# Substitutions in an antibody Fv modelled against a head decoration protein

Target, a head decoration protein from Hyphomicrobiales: MTVLTEKLGPGSCIIQEGDHFYSRDVVVVAAGVGVTYPANTVLGKITASGKYAIYNPANNDGSQTVAAILIYPVTGEDEATVLRRHCQVKAPILNWFSGATDNQKTAGITALAALGIIAR

Starting Fv, heavy (VH) and light (VL) chains: VH: EVQLVESGGGLVKPGGSLRLSCAASGFTFSDYAMHWVRQAPGKGLEWVSSIRQDGSVTYYADSVKGRFTISRDNSGNSLFLQMNSLRVEDTAVYYCARAATKSNLISARFNLANWGQGTLVTVSS VL: QSVLTQTPSASGTPGQRVTISCSGSRSNIGLSSVYWFQQFPGAAPQLLIYRNDKRASGVPARFSGSKSDTSASLAISGLRSEDEAHYYCAAVDFARRYLVFGGGTKVTVL

Backbone model:
């Protein structure tokens, strides 16, 4: 296991990732008009549009399943880099949907492991 | 016919300030993201700053963060660049540029189809 | 120091094919689309190619762009004297979140 250099500001949750941005993809993030998702927001993928929105297990559009972690803040709709695979992240500084319980956060962390995103 | 006309360039000493303007016509100004790109004499192009359609989000190159401020007046069809704490390395022709499309997506915003003629800023003792 | 690497010059005679290379990284060319700009002496840049290989309005078919992995190319087939200019590649860099440029290639028509 290689200890990752923690990045200040955007990407502050990253402990370890592959060289040359291999853990990252560019996706369309749809935060909503006037809404800002902060860095480290846990995202789900809306099946119909392919766009990423804040993960919430109560949703029914596909975003009820974790899919990525936002690296840079996004306001409204934009293309943004996300962590999609094969990395380690700091669990305590992940940003969850409003009202998330500790059990829901633990379930989300377990689900991220299926993507190869290990939150600890 | 899209037109972008820069003004406000000139000679200034290091540490000084200038305010650049870009007058836009021939399109609905508020529908497009706007950009400043500079070119030092005899050198290549360097992106400087961008601003979204409503002015709510601004972006800056690392070399100018904290010193330059981009703004826009949509009712006056004008884009601005306030340049403070100027350095010799800021000497360049400054171009105003418009995206080709109305989309806010970063790949669309930087599709720079229209450019002004540029205005020269010289920072020299 | 430009973020994208271009050779500084290229030359050809009328009718020849000239190819300009542009080298980057995954954070820019690898993750995003490539743009090419043409700049005649004393003039503002003009958009030539966008989305890797799409010609801007009014750009002749002899200009073509391509991208492979973290590199991009601009080809000028049937070189003409009016093609003498500087050519710049550009791409959004997703670590920086803005457009980065190559250092430019001066094309000379002999």
């Amino acid at each position: 296991m290689t200890v990752l250099t923690e990045k200040l500001g955007p990407g502050s949750c990253i402990i370890q990732e592959g060289d040359h941005f291999y853990s990252r993809d560019v996706v369309v993030v749809a935060a909503g008009v006037g809404v800002t998702y902060p860095a480290n927001t846990v995202l789900g993928k809306i099946t119909a549009s392919g766009k990423y929105a804040i993960y919430n297990p109560a949703n029914n559009d596909g975003s009820q399943t974790v899919a990525a972690i936002l690296i840079y803040p996004v306001t409204g709709e934009d293309e943004a880099t996300v962590l999609r695979r094969h990395c380690q992240v700091k669990a305590p500084i992940l940003n969850w949907f409003s009202g998330a319980t500790d059990n829901q956060k633990t379930a989300g962390i377990t689900a991220l492991a299926a993507l190869g995103i290990i939150a600890r | 016919e899209v037109q972008l006309v820069e003004s406000g360039g000139g000679l200034v000493k290091p540490g000084g300030s200038l305010r650049l303007s870009c007058a836009a016509s021939g399109f609905t100004f508020s529908d497009y993201a706007m950009h400043w790109v500079r070119q030092a004499p005899g050198k290549g192009l360097e992106w400087v700053s961008s601003i979204r359609q409503d002015g709510s989000v601004t972006y800056y190159a690392d070399s100018v963060k904290g010193r330059f401020t981009i703004s826009r007046d949509n009712s006056g069809n004008s884009l601005f660049l306030q340049m403070n704490s100027l350095r010799v390395e800021d000497t360049a022709v400054y171009y105003c540029a418009r995206a080709a499309t109305k989309s806010n997506l970063i790949s669309a915003r930087f599709n720079l189809a229209n450019w002004g003629q540029g205005t020269l800023v010289t920072v020299s003792s | 120091q430009s973020v994208l690497t271009q050779t500084p010059s290229a030359s050809g005679t009328p009718g020849q094919r000239v190819t300009i290379s542009c080298s980057g990284s995954r954070s820019n060319i690898g993750l995003s689309s490539v743009y090419w700009f043409q700049q005649f002496p004393g003039a503002a840049p003009q958009l030539l190619i966008y989305r890797n290989d799409k010609r801007a309005s009014g750009v002749p078919a002899r200009f073509s762009g391509s991208k492979s992995d973290t590199s991009a190319s601009l080809a000028i087939s049937g070189l003409r004297s009016e093609d003498e200019a500087h050519y710049y590649c550009a791409a959004v860099d997703f670590a920086r979140r803005y457009l980065v440029f190559g250092g430019g290639t001066k094309v000379t028509v002999l």

The site comprises target strand residues Arg24, Val26, Val28 and Glu77 to Thr81, with loop residues His20, Phe21 and Tyr72 to Thr75. The heavy chain faces the acidic run Glu77, Asp78 and Glu79, while the light chain lies mainly against Phe21, Val26 and Tyr72. Numbering is sequential along each chain.

All structures and binding outcomes here are computational predictions, and none has been measured. Each mutant is built on and compared with the reference, the best design so far.

## Heavy L105G

Heavy Leu105, in CDR-H3, packs along target Glu77, Asp78 and Glu79. The glycine mutant scores far below the reference and yields no reliable pose. Removing the side chain probably costs packing and loosens a loop whose backbone hydrogen-bonds to the target.

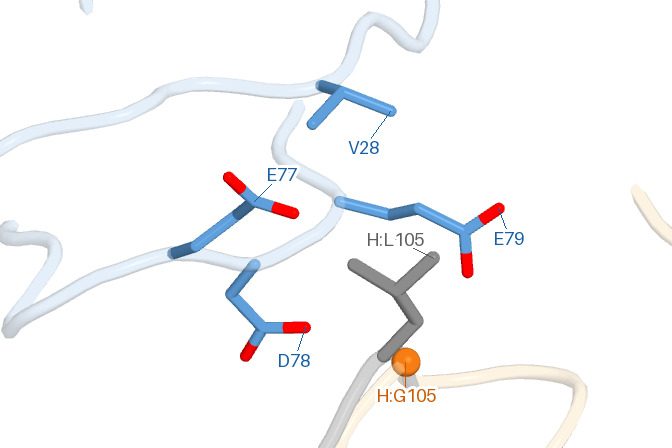
Heavy L105G overlaid on the reference pose near target Val28 and Glu77 to Glu79, with the old side chain gray, the new orange and target residues blue. Only one of the repeated predictions is pictured each time, with dashes for its possible hydrogen bonds; the text goes by what most predictions agree on, which may be fewer bonds.

## Heavy L105V and light F94M

Valine replaces heavy Leu105 beside the acidic run, and methionine replaces light Phe94, which rests on target Val26 and Thr81 from CDR-L3. This mutant scores level with the reference and is not kept. Val105 still touches Asp78 and Glu79, Met94 meets Val26 and Ala80, and light Arg26 loses its hydrogen bond to the Phe21 backbone. Both substitutions preserve nonpolar packing, which may explain the tolerance.

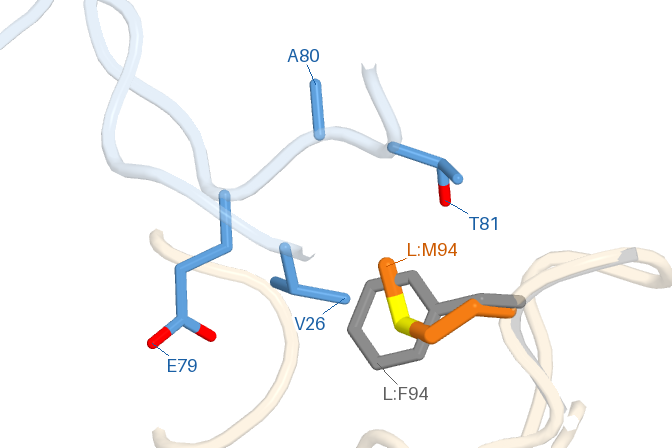
Light F94M with target Val26, Glu79, Ala80 and Thr81.

## Heavy S107Y and light A95I

Heavy Ser107 hydrogen-bonds to target Glu79 through both backbone and side chain, and light Ala95 lies against Phe21. Enlarging both is computed to be unfavorable. The pose becomes uncertain; crowding is plausible, but this mutant cannot show which position is responsible.

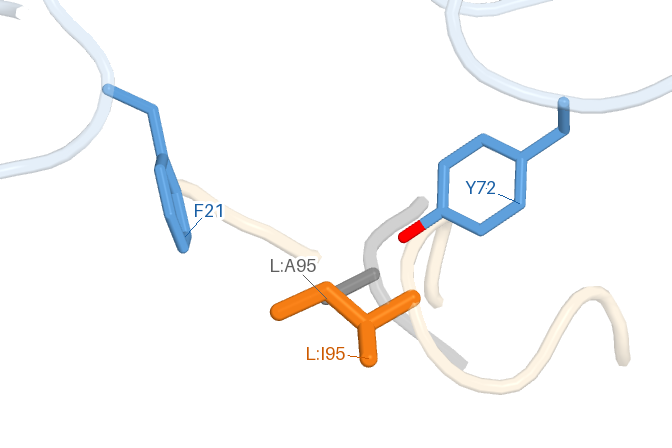
Light A95I with target Phe21 and Tyr72.

## Light A95W

Here tryptophan alone replaces light Ala95, the CDR-L3 residue beside target Phe21. The mutant scores below the reference, with no dependable placement. Although an indole could in principle stack on Phe21, the position probably has little room for it.

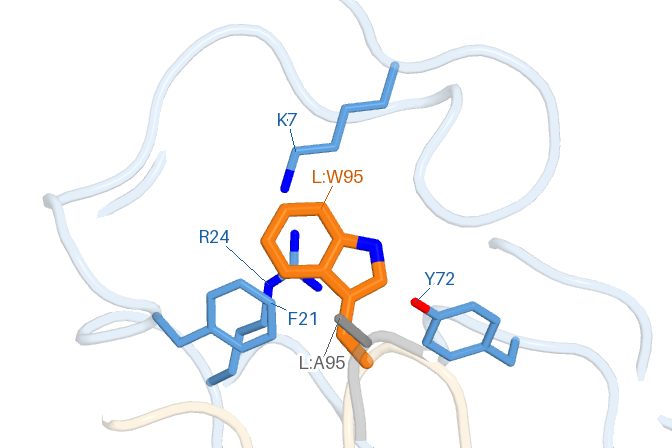
Light A95W overlaid on the reference pose, with target Lys7, Phe21, Arg24 and Tyr72.

## Heavy S107K

Lysine takes the place of heavy Ser107, the hydrogen-bonding partner of target Glu79. The score is essentially unchanged, and the reference stands. Lys107 keeps the backbone hydrogen bond, packs against Glu79 and forms a salt bridge with it. The charge pair may simply offset the lost hydroxyl bond and the cost of ordering a flexible side chain.

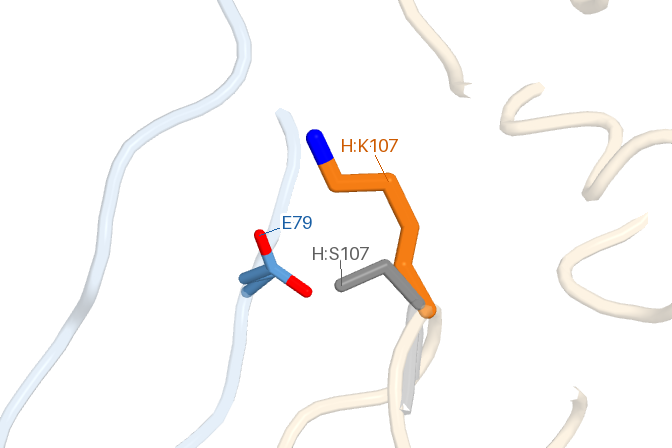
Heavy S107K with target Glu79.

## Heavy S107Y

Tyrosine is now the only substitution, again at heavy Ser107 opposite target Glu79. It is computed to be unfavorable and leaves the pose unresolved. Since lysine is tolerated, a rigid ring is a likelier obstacle than length. This substitution could by itself account for the earlier result with light A95I.

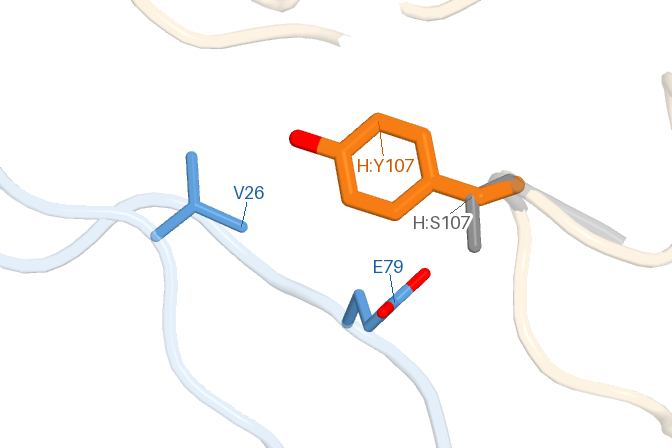
Heavy S107Y with target Val26 and Glu79.

## Heavy V57I and light L31F

Heavy Val57, in CDR-H2, only grazes target Thr75, and light Leu31, in CDR-L1, packs on Val26. The double mutant scores above the reference and replaces it.

Ile57 packs against Thr75, and Phe31 spreads across Arg24, Val26 and Thr81. Elsewhere, heavy Arg52 bonds to the Glu77 backbone, heavy Leu105 reaches Val28 and light Phe94 reaches Ala80. Heavy Ile106 loses its packing on Glu79, light Ala95 leaves Phe21, and light Arg26 releases the Arg24 backbone. Broader nonpolar coverage is the likely benefit, though neither substitution can be credited alone.

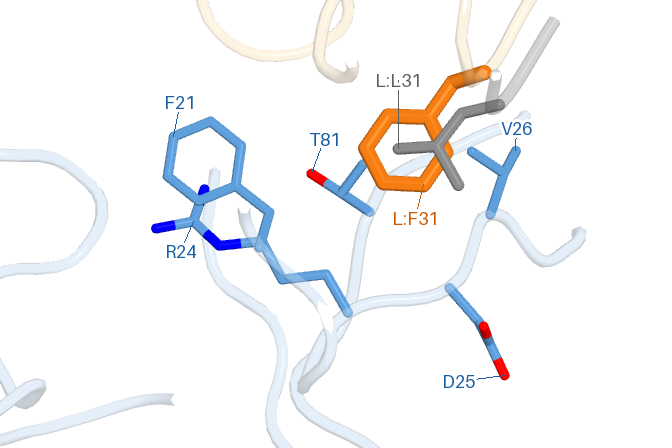
Light L31F with target Phe21, Arg24, Asp25, Val26 and Thr81.

## Heavy L105E and light F31D

Acids replace heavy Leu105, now touching target Val28 and the acidic run, and light Phe31, which covers Arg24, Val26 and Thr81. The pair is computed to be strongly unfavorable, and no trustworthy pose emerges. Glu105 would face like charges, while Asp31 would put a carboxylate against nonpolar Val26. Either could contribute.

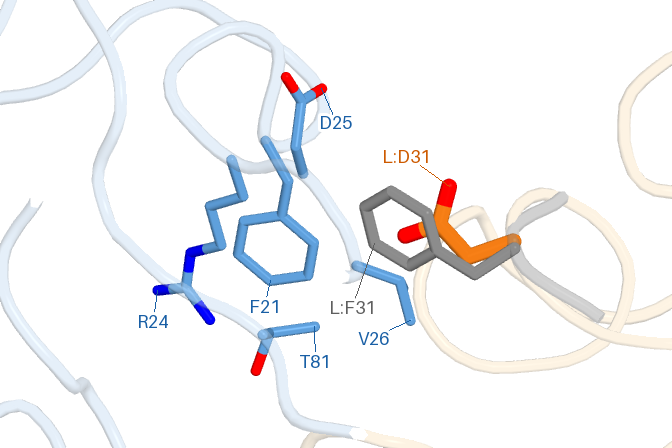
Light F31D overlaid on the reference pose, with target Phe21, Arg24, Asp25, Val26 and Thr81.

## Light R26Y

In the current reference, light Arg26 of CDR-L1 hydrogen-bonds to the backbone of target His20 and packs on Phe21. Tyrosine here is computed to be favorable, and the mutant becomes the reference. Tyr26 packs on both His20 and Phe21, suggesting that this aromatic patch suits a ring better than a flexible cation. The gain comes even though heavy Arg52 loses its bond to Glu77 and heavy Ile57 its packing on Thr75.

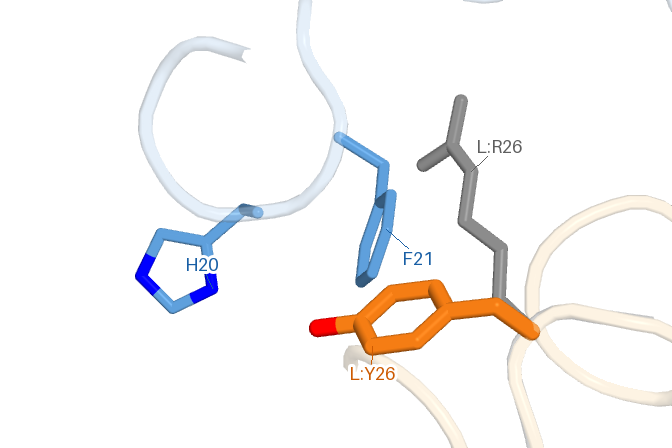
Light R26Y with target His20 and Phe21, the previous binder overlaid on the new pose.

## Heavy L105I and light S27G

Heavy Leu105 contacts target Val28, Asp78 and Glu79, and light Ser27 now lies against Tyr72. With isoleucine and glycine in their places, the mutant scores far below the reference. Ile105 retains only Glu79, and Gly27 makes no lasting contact. New packing by heavy Ile57 on Thr75, heavy Ile106 on Glu79 and light Arg97 on Asp78 does not compensate. The lost contacts may explain the drop, but branching at 105 is a doubtful cause because valine was tolerated in an earlier pair.

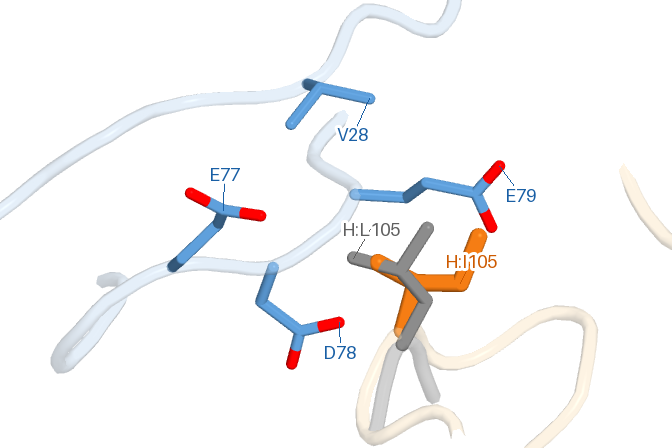
Heavy L105I with target Val28, Glu77, Asp78 and Glu79.

## Heavy I106F and heavy S107P

These CDR-H3 neighbors hydrogen-bond through their backbones, Ile106 to target Asp78 and Ser107 to Glu79; their side chains engage the same partners. Substituting both is computed to be highly unfavorable, and the Fv cannot be placed with confidence. Proline lacks both an amide hydrogen and a hydroxyl, so it probably disrupts this pairing, although Phe106 may also interfere.

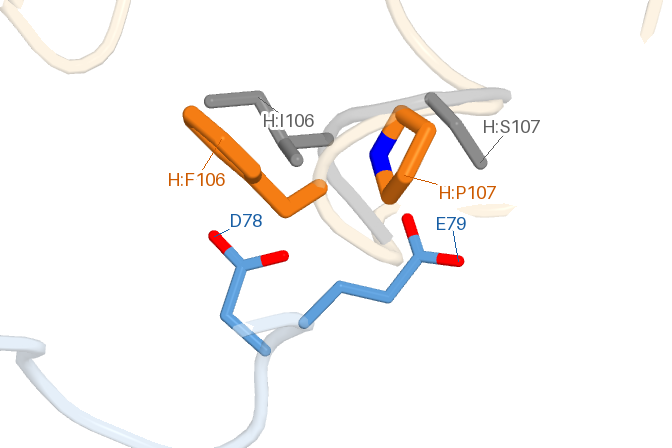
Heavy I106F and S107P overlaid on the reference pose, with target Asp78 and Glu79.

## Heavy R52S and light R97K

Heavy Arg52 only brushes target Glu77 in this reference, whereas light Arg97 forms a salt bridge with Asp78 and bonds to the Glu79 backbone. The mutant scores far below the reference. Ser52 has no persistent partner, and Lys97 turns to Pro73, packing on it and bonding to its backbone. Lysine apparently cannot reproduce the guanidinium's bonding pattern, but the charge removed at heavy 52 may matter too.

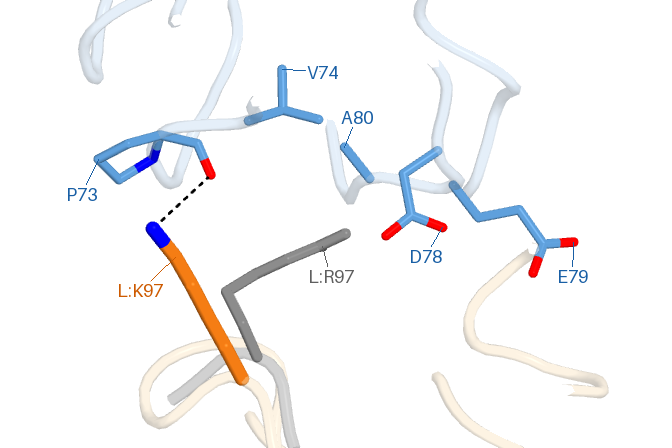
Light R97K with target Pro73, Val74, Asp78, Glu79 and Ala80.

## Heavy N104D and heavy R109D

Both CDR-H3 residues face target Asp78, Asn104 marginally and Arg109 through a salt bridge. Aspartate at both positions is computed to be strongly unfavorable, with no credible pose. The pair removes a complementary charge and adds carboxylates beside the acidic run, making repulsion the likely cause.

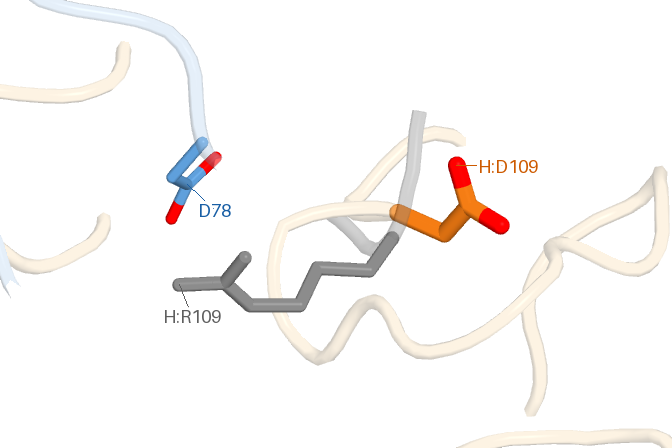
Heavy R109D overlaid on the reference pose, with target Asp78.

## Heavy L105F

Phenylalanine replaces heavy Leu105 against target Val28, Asp78 and Glu79. This mutant scores below the reference. Phe105 keeps those partners and adds Glu77, so the contacts do not explain the result. A flat ring may fit this surface less well than leucine.

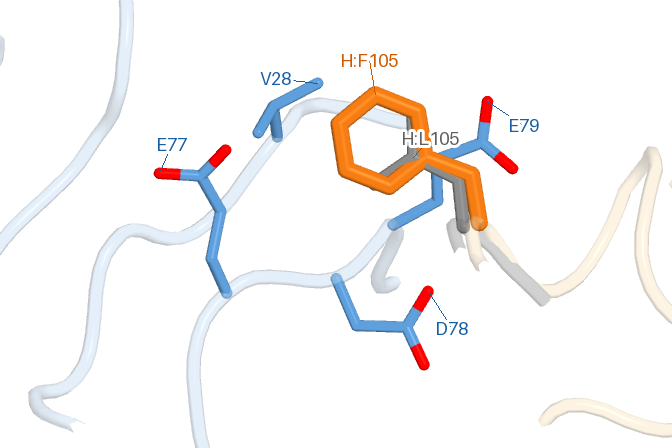
Heavy L105F with target Val28, Glu77, Asp78 and Glu79.

## Light S27D and light K54E

Light Ser27 packs on target Tyr72, while light Lys54, in CDR-L2, has no stable contact with the target. The mutant scores above the reference and is carried forward. Asp27 forms a salt bridge with Arg24 and hydrogen-bonds to Tyr72 while still packing on it; Glu54 stays out of contact. The new polar bonds are the most direct explanation, though a longer-range effect of Glu54 is not excluded.

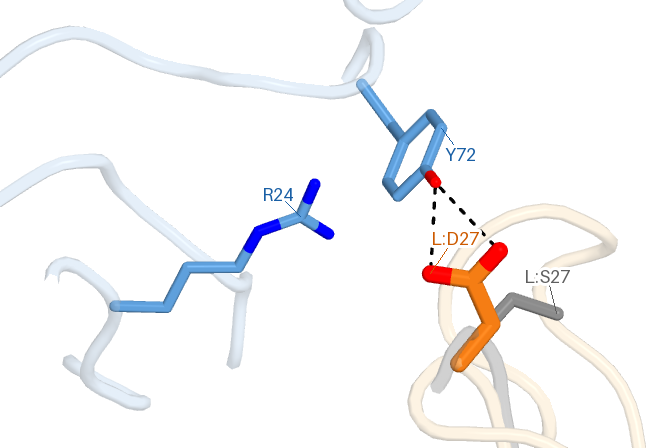
Light S27D with target Arg24 and Tyr72.

## The resulting design

The best design carries heavy V57I and light R26Y, S27D, L31F and K54E. It scores far above the starting Fv, and its interface is predicted with confidence. In this model, light Tyr26 and light framework residue Asp69 also hydrogen-bond to target His20.

Final Fv: VH: EVQLVESGGGLVKPGGSLRLSCAASGFTFSDYAMHWVRQAPGKGLEWVSSIRQDGSITYYADSVKGRFTISRDNSGNSLFLQMNSLRVEDTAVYYCARAATKSNLISARFNLANWGQGTLVTVSS VL: QSVLTQTPSASGTPGQRVTISCSGSYDNIGFSSVYWFQQFPGAAPQLLIYRNDERASGVPARFSGSKSDTSASLAISGLRSEDEAHYYCAAVDFARRYLVFGGGTKVTVL

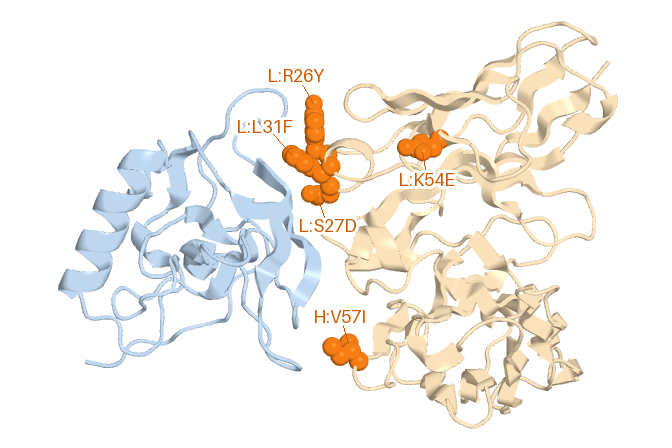
The final complex, target pale blue and binder pale orange, with side chains that differ from the start as orange spheres.

## What the predictions favor at this site

Opposite the acidic run, the predictions favor arginines at heavy 52, heavy 109 and light 97, all paired with target Asp78, and backbone hydrogen bonds from heavy 106 and 107. Heavy 107 accepts serine or lysine. Heavy 105 suits a medium aliphatic side chain, with leucine unsurpassed.

Across the rest of the light chain, they favor tyrosine at 26 against target His20 and Phe21, and a nonpolar residue at 94 over Val26. Phenylalanine at 31 over Arg24 and Val26, and aspartate at 27 between Arg24 and Tyr72, are also favored, each having arrived with a second substitution.

Single substitutions argue against glycine or phenylalanine at heavy 105, tyrosine at heavy 107 and tryptophan at light 95. Paired substitutions also warn against proline at heavy 107, replacing the arginines, and acids in CDR-H3 or at light 31. Charge appears to need local matching, with positive side chains facing target Asp78 and a negative one facing Arg24.